The target was a carrier domain-containing protein from Streptomyces.

Target sequence: MTMTTTQLEQQILDHLREQYAAPPESTPETTFEALEYDSLVVVELSLSLGKMYAVELEDAEIKEAGSAAGLAALLLAKGVTGVTG

Starting nanobody, numbered sequentially along the chain: EVQLVESGGGLVQAGESLRLSCAASGSTSDIRRYGWYRQPPGKQREGVAAITRDGIPIYAESVKGRFAISKANAKNTVYLQMNSLRPEDTAVYYCKVMAPYGKYWGQGTQVTVSS

This is the structural model for those sequences.
Amino acid sequence: MTMTTTQLEQQILDHLREQYAAPPESTPETTFEALEYDSLVVVELSLSLGKMYAVELEDAEIKEAGSAAGLAALLLAKGVTGVTG
Amino acid sequence: EVQLVESGGGLVQAGESLRLSCAASGSTSDIRRYGWYRQPPGKQREGVAAITRDGIPIYAESVKGRFAISKANAKNTVYLQMNSLRPEDTAVYYCKVMAPYGKYWGQGTQVTVSS
Repeated sequence: MTMTTTQLEQQILDHLREQYAAPPESTPETTFEALEYDSLVVVELSLSLGKMYAVELEDAEIKEAGSAAGLAALLLAKGVTGVTG
Repeated sequence: EVQLVESGGGLVQAGESLRLSCAASGSTSDIRRYGWYRQPPGKQREGVAAITRDGIPIYAESVKGRFAISKANAKNTVYLQMNSLRPEDTAVYYCKVMAPYGKYWGQGTQVTVSS
């Protein structure tokens, strides 16, 4: 089944909350700068999300996306329809 | 709450090695990510290495190939093996963890590399 944009945003946000300390009040629009994510976290996200969604992700793409909402848009643009793995 | 205590810093000559330890206590079952950061004299704190709960290590480019992060899950301890040290590695090194409820820092341990 193809995930909606909102479902993908929430899935990514849940990942940030569970693994990277995003607080419960965060939203898909909360920026990585507001979350105080550094370049190591950006590299980690490129790897974890790349594995989760079976796509190639570069650090620069993660940084440019800037939030869970931006990441959802990026993944949809790469043809992601759901979690593969 | 999580408390972190770093140890293993010191003064060494360029080319030598040191191993840092970070022991976590408190709500340690919630820890999802350990990281090592450093603050060189007069500079901003920067990321050095991190390791996820699944054991995947990530390194800053400046230390890749020289530093190795590892963890002993049973001891709630993360290590940073620092080989081929250079004077530019001189910094206060901090342990940081991430958990679903928050981020926690240690007090720091000084590493000084003389030429």

Every structure and every effect on binding that follows was computed, and none was measured.

## Step 1: Arg32Asp, Thr52Leu and Met98Val

Let's begin with one edit in each of the nanobody's binding loops: Arg32Asp in CDR1, Thr52Leu in CDR2 and Met98Val in CDR3. Together they were predicted to destabilize the complex severely relative to the template, our best design so far, which here was still the starting nanobody.

Arg32 had lain against the target's Glu18 and Gln19, forming a salt bridge with Glu18. Met98 had rested on the target's Tyr20, Ala21 and Tyr37, while Thr52 only grazed its Glu44. The variant could not be placed reliably. An acid near Glu18 and a shorter side chain at 98 were both plausible liabilities, but we can't assign the blame. All three edits were dropped.

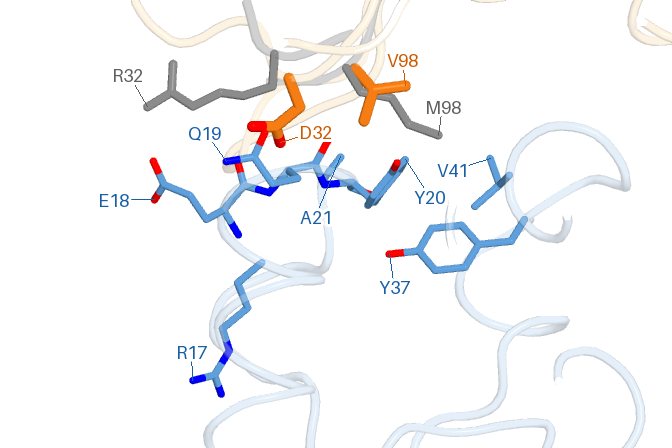
Met98Val and Arg32Asp, laid onto the earlier pose near target Glu18, Gln19, Tyr20 and Tyr37, with old side chains in gray, new ones in orange and target residues in blue. The close-ups each come from a single predicted structure, whose polar contacts are dashed; only those that persist from model to model count as bonds in the text.

## Step 2: Tyr101Gly

Next came Tyr101Gly in CDR3, and predicted affinity hardly moved. Neither residue made a lasting contact with the target, so in this template the ring apparently contributed little. Tyrosine stayed.

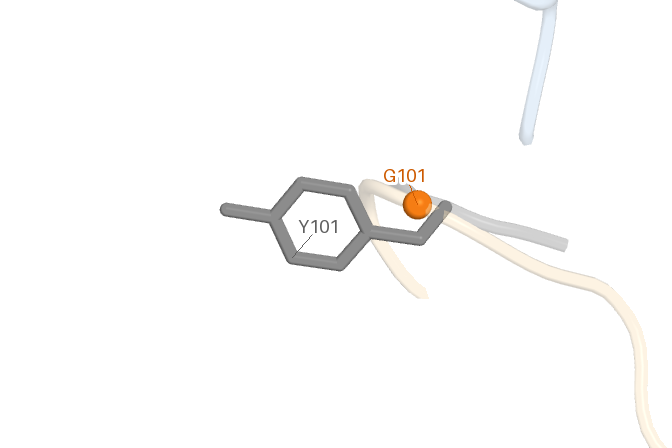
Tyr101Gly, with no target residue near enough to be drawn.

## Step 3: Arg33His

Arg33His, in CDR1, was predicted to impair binding. The arginine had leaned on the target's Tyr20 and Glu44 and formed a salt bridge with that glutamate. Histidine still touched both, and it made hydrogen bonds to Glu44 and to the backbone of the target's Gln19. Notice the trade: a charge pair gave way to hydrogen bonds, which seemed not to make up for it. The template kept Arg33.

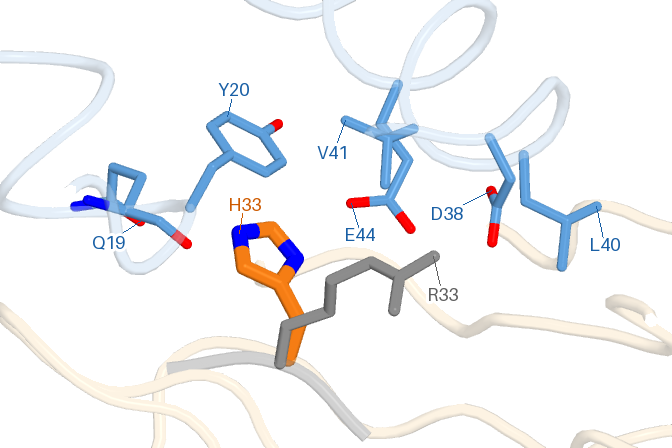
Arg33His beside target Gln19, Tyr20 and Glu44.

## Step 4: Arg33Leu

With Arg33Leu, predicted affinity decreased sharply. Leucine sat against the target's Val41 and Glu44, but it left Tyr20 and had no charge to offer the acid. The change also spread. The binder's Arg32 gave up the target's Glu18 and formed hydrogen bonds with Gln19 and Tyr20, while Met98 lost touch with the target's Ala21. This suggested that Arg33 helped to position the wider interface, and it was retained.

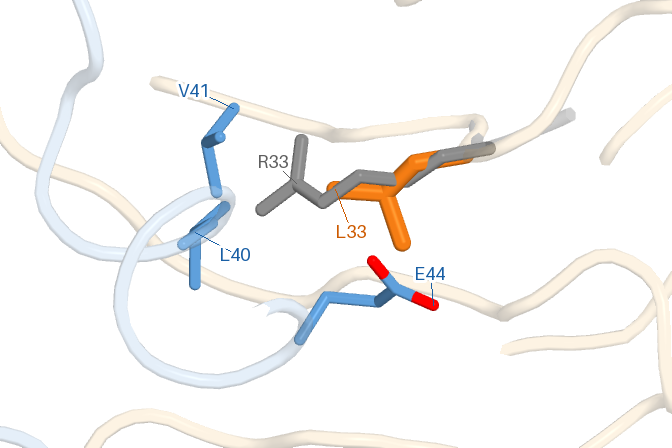
Arg33Leu near target Leu40, Val41 and Glu44, with the old binder laid onto the new pose.

## Step 5: Lys103Trp

Over in CDR3, Lys103Trp was predicted to destabilize the complex greatly. Lysine had touched the target's Ala21 and made a hydrogen bond to the backbone of its Leu35. With tryptophan, no trustworthy arrangement of the two proteins emerged. Perhaps the large, rigid ring could not fit where a flexible chain had managed. The edit was discarded.

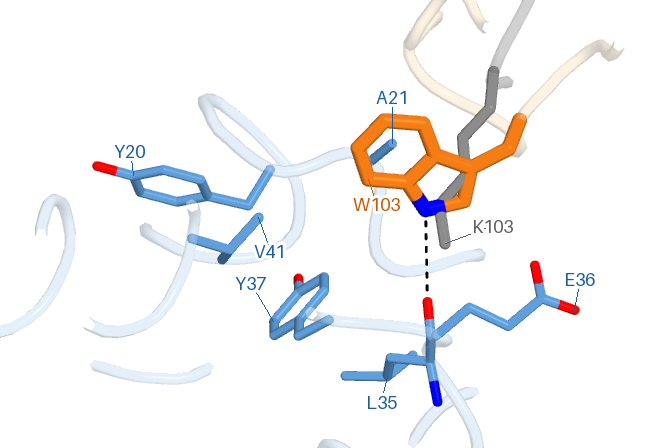
Lys103Trp with target Ala21, Leu35, Glu36 and Tyr37.

## Step 6: Arg32Gly

The Arg32Gly variant was predicted to bind more weakly. Glycine only skimmed the target's Glu18 and Gln19, so the arginine's packing and its salt bridge disappeared together. Either loss might have mattered, as might a looser CDR1 backbone, and this step alone couldn't separate them. The template stood.

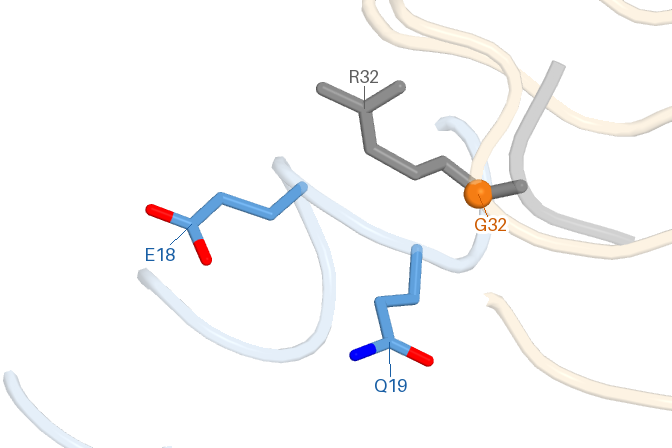
Arg32Gly facing target Glu18 and Gln19.

## Step 7: Asp30Ser

Asp30Ser, also in CDR1, left predicted binding essentially unchanged. Neither side chain engaged the target in any steady way. Elsewhere, a salt bridge appeared between the binder's Lys103 and the target's Glu36, but it brought no evident benefit, and the edit was not kept.

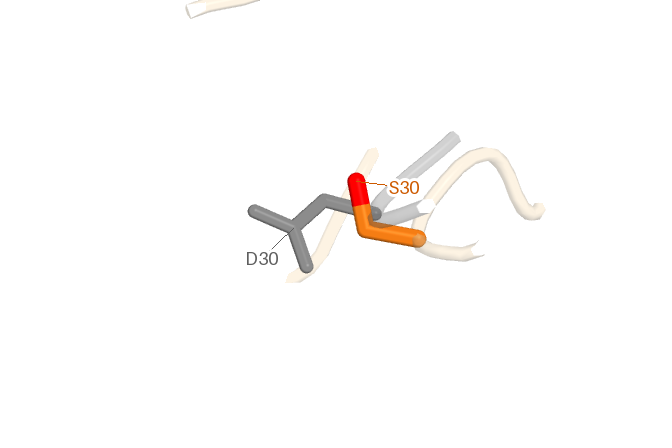
Asp30Ser, with no target residue within drawing range.

## Step 8: Lys103Ala

Lys103Ala was predicted to stabilize the complex. Alanine gave up the hydrogen bond to the backbone of the target's Leu35 and only brushed its Ala21, so the contacts don't explain the gain. Recall the tryptophan, though. Predicted affinity here rose as the side chain shrank, which hinted that bulk cost more than its contacts repaid. This variant became the template.

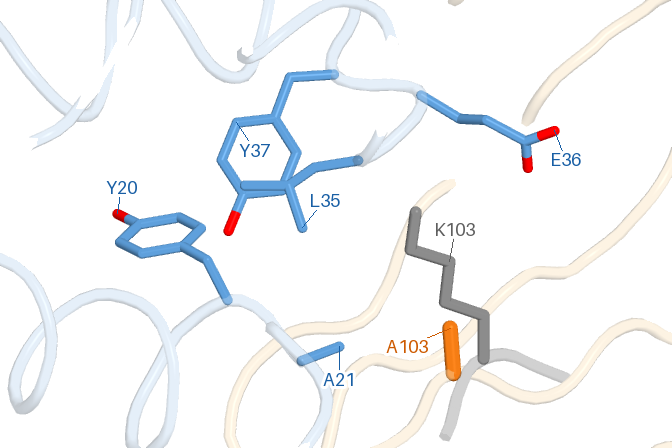
Lys103Ala with target Ala21, Leu35 and Glu36.

## Step 9: Gly102Ala

One residue earlier in CDR3, Gly102Ala increased predicted affinity. Both glycine and alanine made only glancing contact with the target's Ala21, so no new interaction accounted for it. Alanine allows fewer backbone conformations than glycine, and it may have steadied the loop in a shape suited to binding. Ala102 joined Ala103 in the template.

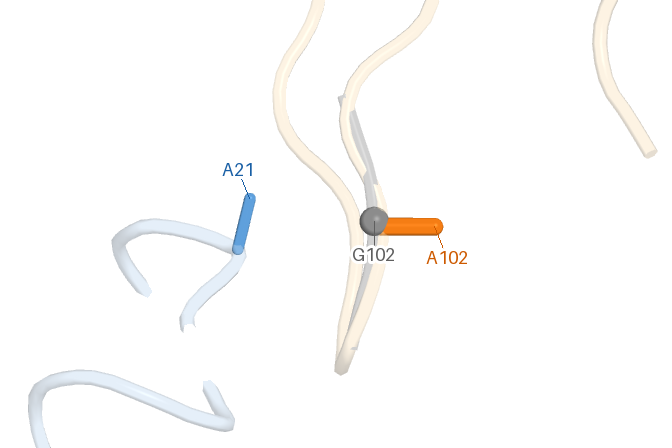
Gly102Ala next to target Ala21.

## Step 10: Pro57Ile, Ile58Val and Ala99Val

Three edits arrived together, Pro57Ile and Ile58Val in CDR2 and Ala99Val in CDR3, and the set was predicted to improve binding.

Little changed at the edited sites themselves. Position 57 had no persistent contact before or after. Val58 covered the same helical patch as isoleucine had, the target's Leu40, Val43 and Glu44. Position 99 remained at the fringe of the target's Arg17, Glu18 and Ala21.

The differences lay next door: the binder's Ile56 now met the target's Leu47, while Met98 let go of the target's Tyr37. Replacing a proline may have let CDR2 settle against the hydrophobic face of that helix, but no single edit can take the credit. All three went into the template.

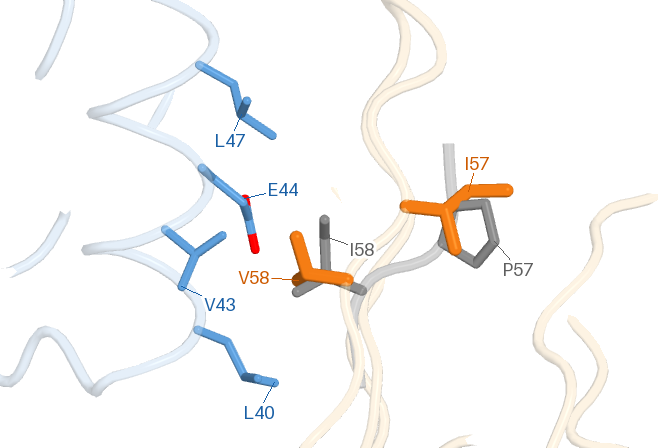
Ile58Val and Pro57Ile alongside target Leu40, Val43, Glu44 and Leu47.

## Step 11: Ala102Ile

Ala102Ile made no appreciable difference to predicted affinity. Even this larger side chain scarcely reached the target's Ala21. That fitted the idea that position 102 helped by restraining the backbone, with little to gain from extra hydrophobic surface. Alanine remained.

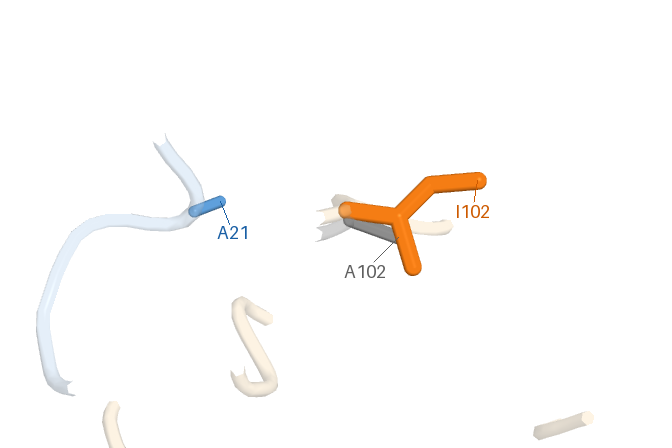
Ala102Ile next to target Ala21.

## Step 12: Arg33Lys

Back in CDR1, Arg33Lys decreased predicted affinity. Lysine preserved the salt bridge and packing with the target's Glu44 but lost contact with its Tyr20. So positive charge alone appeared insufficient. Arginine's broad, flat guanidinium group can lie against an aromatic ring while pairing with an acid, a double role that lysine fills less well. The template was unchanged.

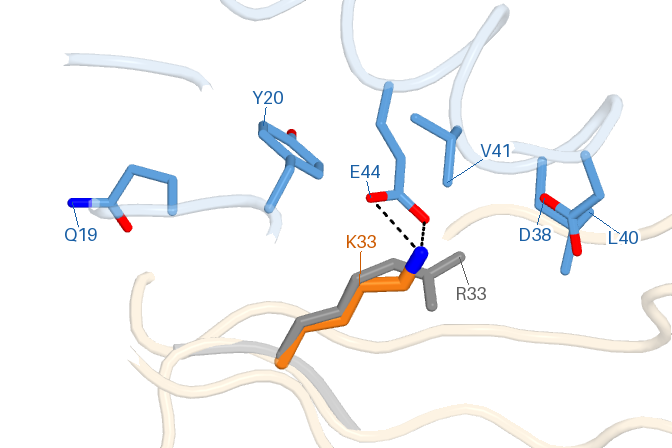
Arg33Lys among target Tyr20, Val41 and Glu44.

## Step 13: Arg33Asp

Reversing the charge with Arg33Asp was predicted to impair binding. The salt bridge and the contact with the target's Tyr20 vanished, and the new carboxylate sat close to its Glu44, where repulsion would be expected. The binder's framework Tyr37 picked up a contact with the target's Leu40, apparently too little to compensate. Arginine again stayed.

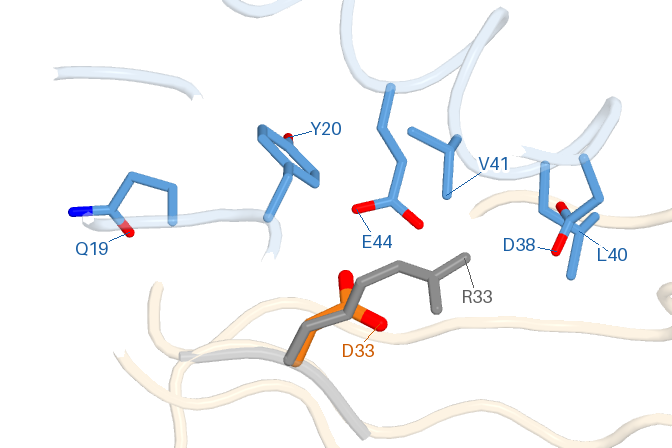
Arg33Asp among target Tyr20, Leu40 and Glu44.

## Step 14: Arg32Lys

With Arg32Lys, the nanobody was predicted to bind about as tightly as the template. By now, Arg32 held the target's Glu18 through both a salt bridge and a hydrogen bond to its backbone, and it lay along Gln19. Lysine kept only the Gln19 contact. Set that beside the glycine in step 6: a long, positive side chain reaching Gln19 seemed to matter more than the specific bonds to Glu18. The edit was not adopted.

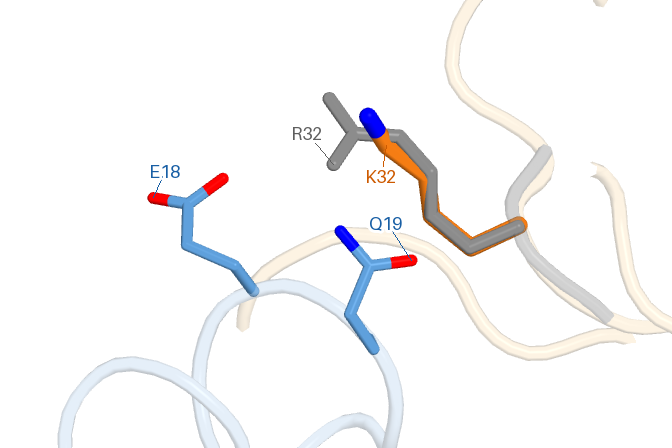
Arg32Lys facing target Glu18 and Gln19.

## Step 15: Tyr101Asn

Tyr101Asn left the predicted stability of the complex about the same. Unlike in step 2, Tyr101 now belonged to the interface. Its backbone formed a hydrogen bond with the backbone of the target's Arg17, and it nestled against Arg17 and Pro24. Asparagine kept the backbone bond and the Pro24 contact, and it added a hydrogen bond to the backbone of the target's Ala22. That may have offset the lost packing against Arg17. Tyrosine was carried forward.

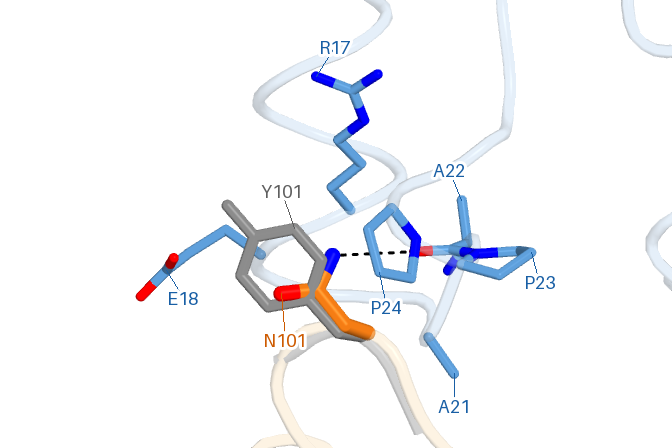
Tyr101Asn near target Arg17, Ala22 and Pro24.

## Step 16: Arg32Tyr, Tyr101Thr and Ala102Gly

The combination of Arg32Tyr, Tyr101Thr and Ala102Gly was predicted to impair binding severely. No dependable pose was found, so we can only consider what was removed: the arginine that engaged the target's Glu18 and Gln19, the tyrosine against its Arg17 and Pro24, and the alanine gained in step 9. Their separate costs couldn't be untangled, and none of the edits was kept.

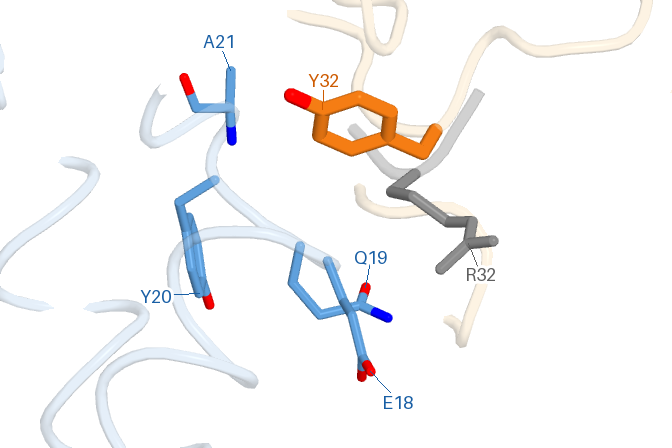
Arg32Tyr near target Glu18, Gln19, Tyr20 and Ala21.

## Step 17: Tyr101Gly

Tyr101Gly, the edit from step 2, was made on the current template, and predicted affinity decreased steeply. Glycine lost the contacts with the target's Arg17 and Pro24, and its backbone bonded to that of Ala21 instead.

The rest of the binder shifted too. Arg32 left the target's Gln19 for Arg17 and Ala21, and Thr52 formed a hydrogen bond with Gln19. Ile56 came away from the target's Leu47, and Met98 from its Tyr20. Once CDR3 was engaged here, a side chain reaching Pro24, whether tyrosine or asparagine, apparently helped hold the whole pose. The cost of this edit therefore depended on its surroundings, and it was rejected.

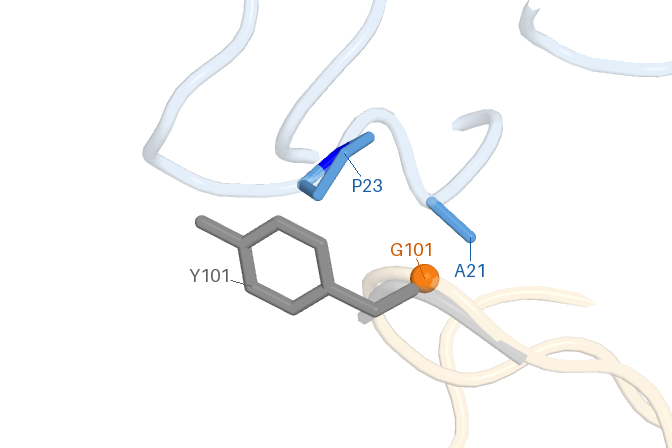
Tyr101Gly near target Ala21 and Pro23, with the old binder laid onto the new pose.

## What the predictions favored

The best design was the template from step 10, carrying Pro57Ile, Ile58Val, Ala99Val, Gly102Ala and Lys103Ala. It was predicted to bind far more tightly than the starting nanobody.

Final sequence: EVQLVESGGGLVQAGESLRLSCAASGSTSDIRRYGWYRQPPGKQREGVAAITRDGIIVYAESVKGRFAISKANAKNTVYLQMNSLRPEDTAVYYCKVMVPYAAYWGQGTQVTVSS

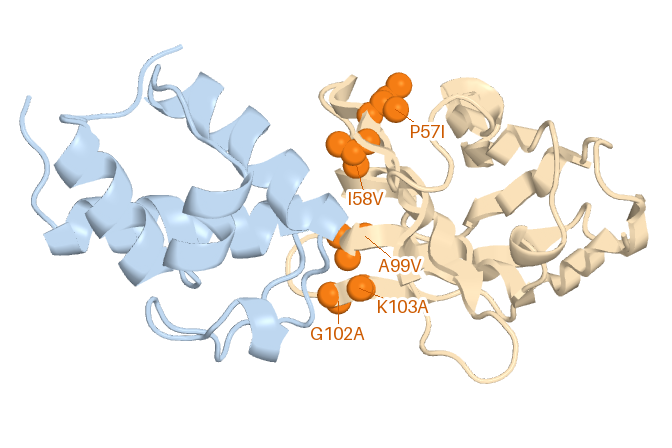
The whole final complex, with the target in pale blue, the binder in pale orange and side chains that differ from the start as orange spheres.

So what did this target want from a binder? The predictions favored long, positive side chains in CDR1. Position 33 did best with arginine, which both paired with the target's Glu44 and lay against its Tyr20. Position 32 accepted arginine or lysine along the target's Gln19.

Around that pair, the binder's hydrophobic Ile56 and Val58 covered the target helix bearing Leu40, Val43 and Leu47. Met98 rested on the target's Tyr20 and Ala21, Pro100 met its Glu18, and the binder's Tyr37 made a hydrogen bond to its Asp38, although none of these binder positions was tested alone. In CDR3, the predictions also favored tyrosine or asparagine at 101 to reach the target's Pro24, alanine or isoleucine at 102, and a small residue at 103.

They argued against replacing Arg33, even with lysine, against bulk at 103, and against glycine at 32, at 102 or, once it had joined the interface, at 101.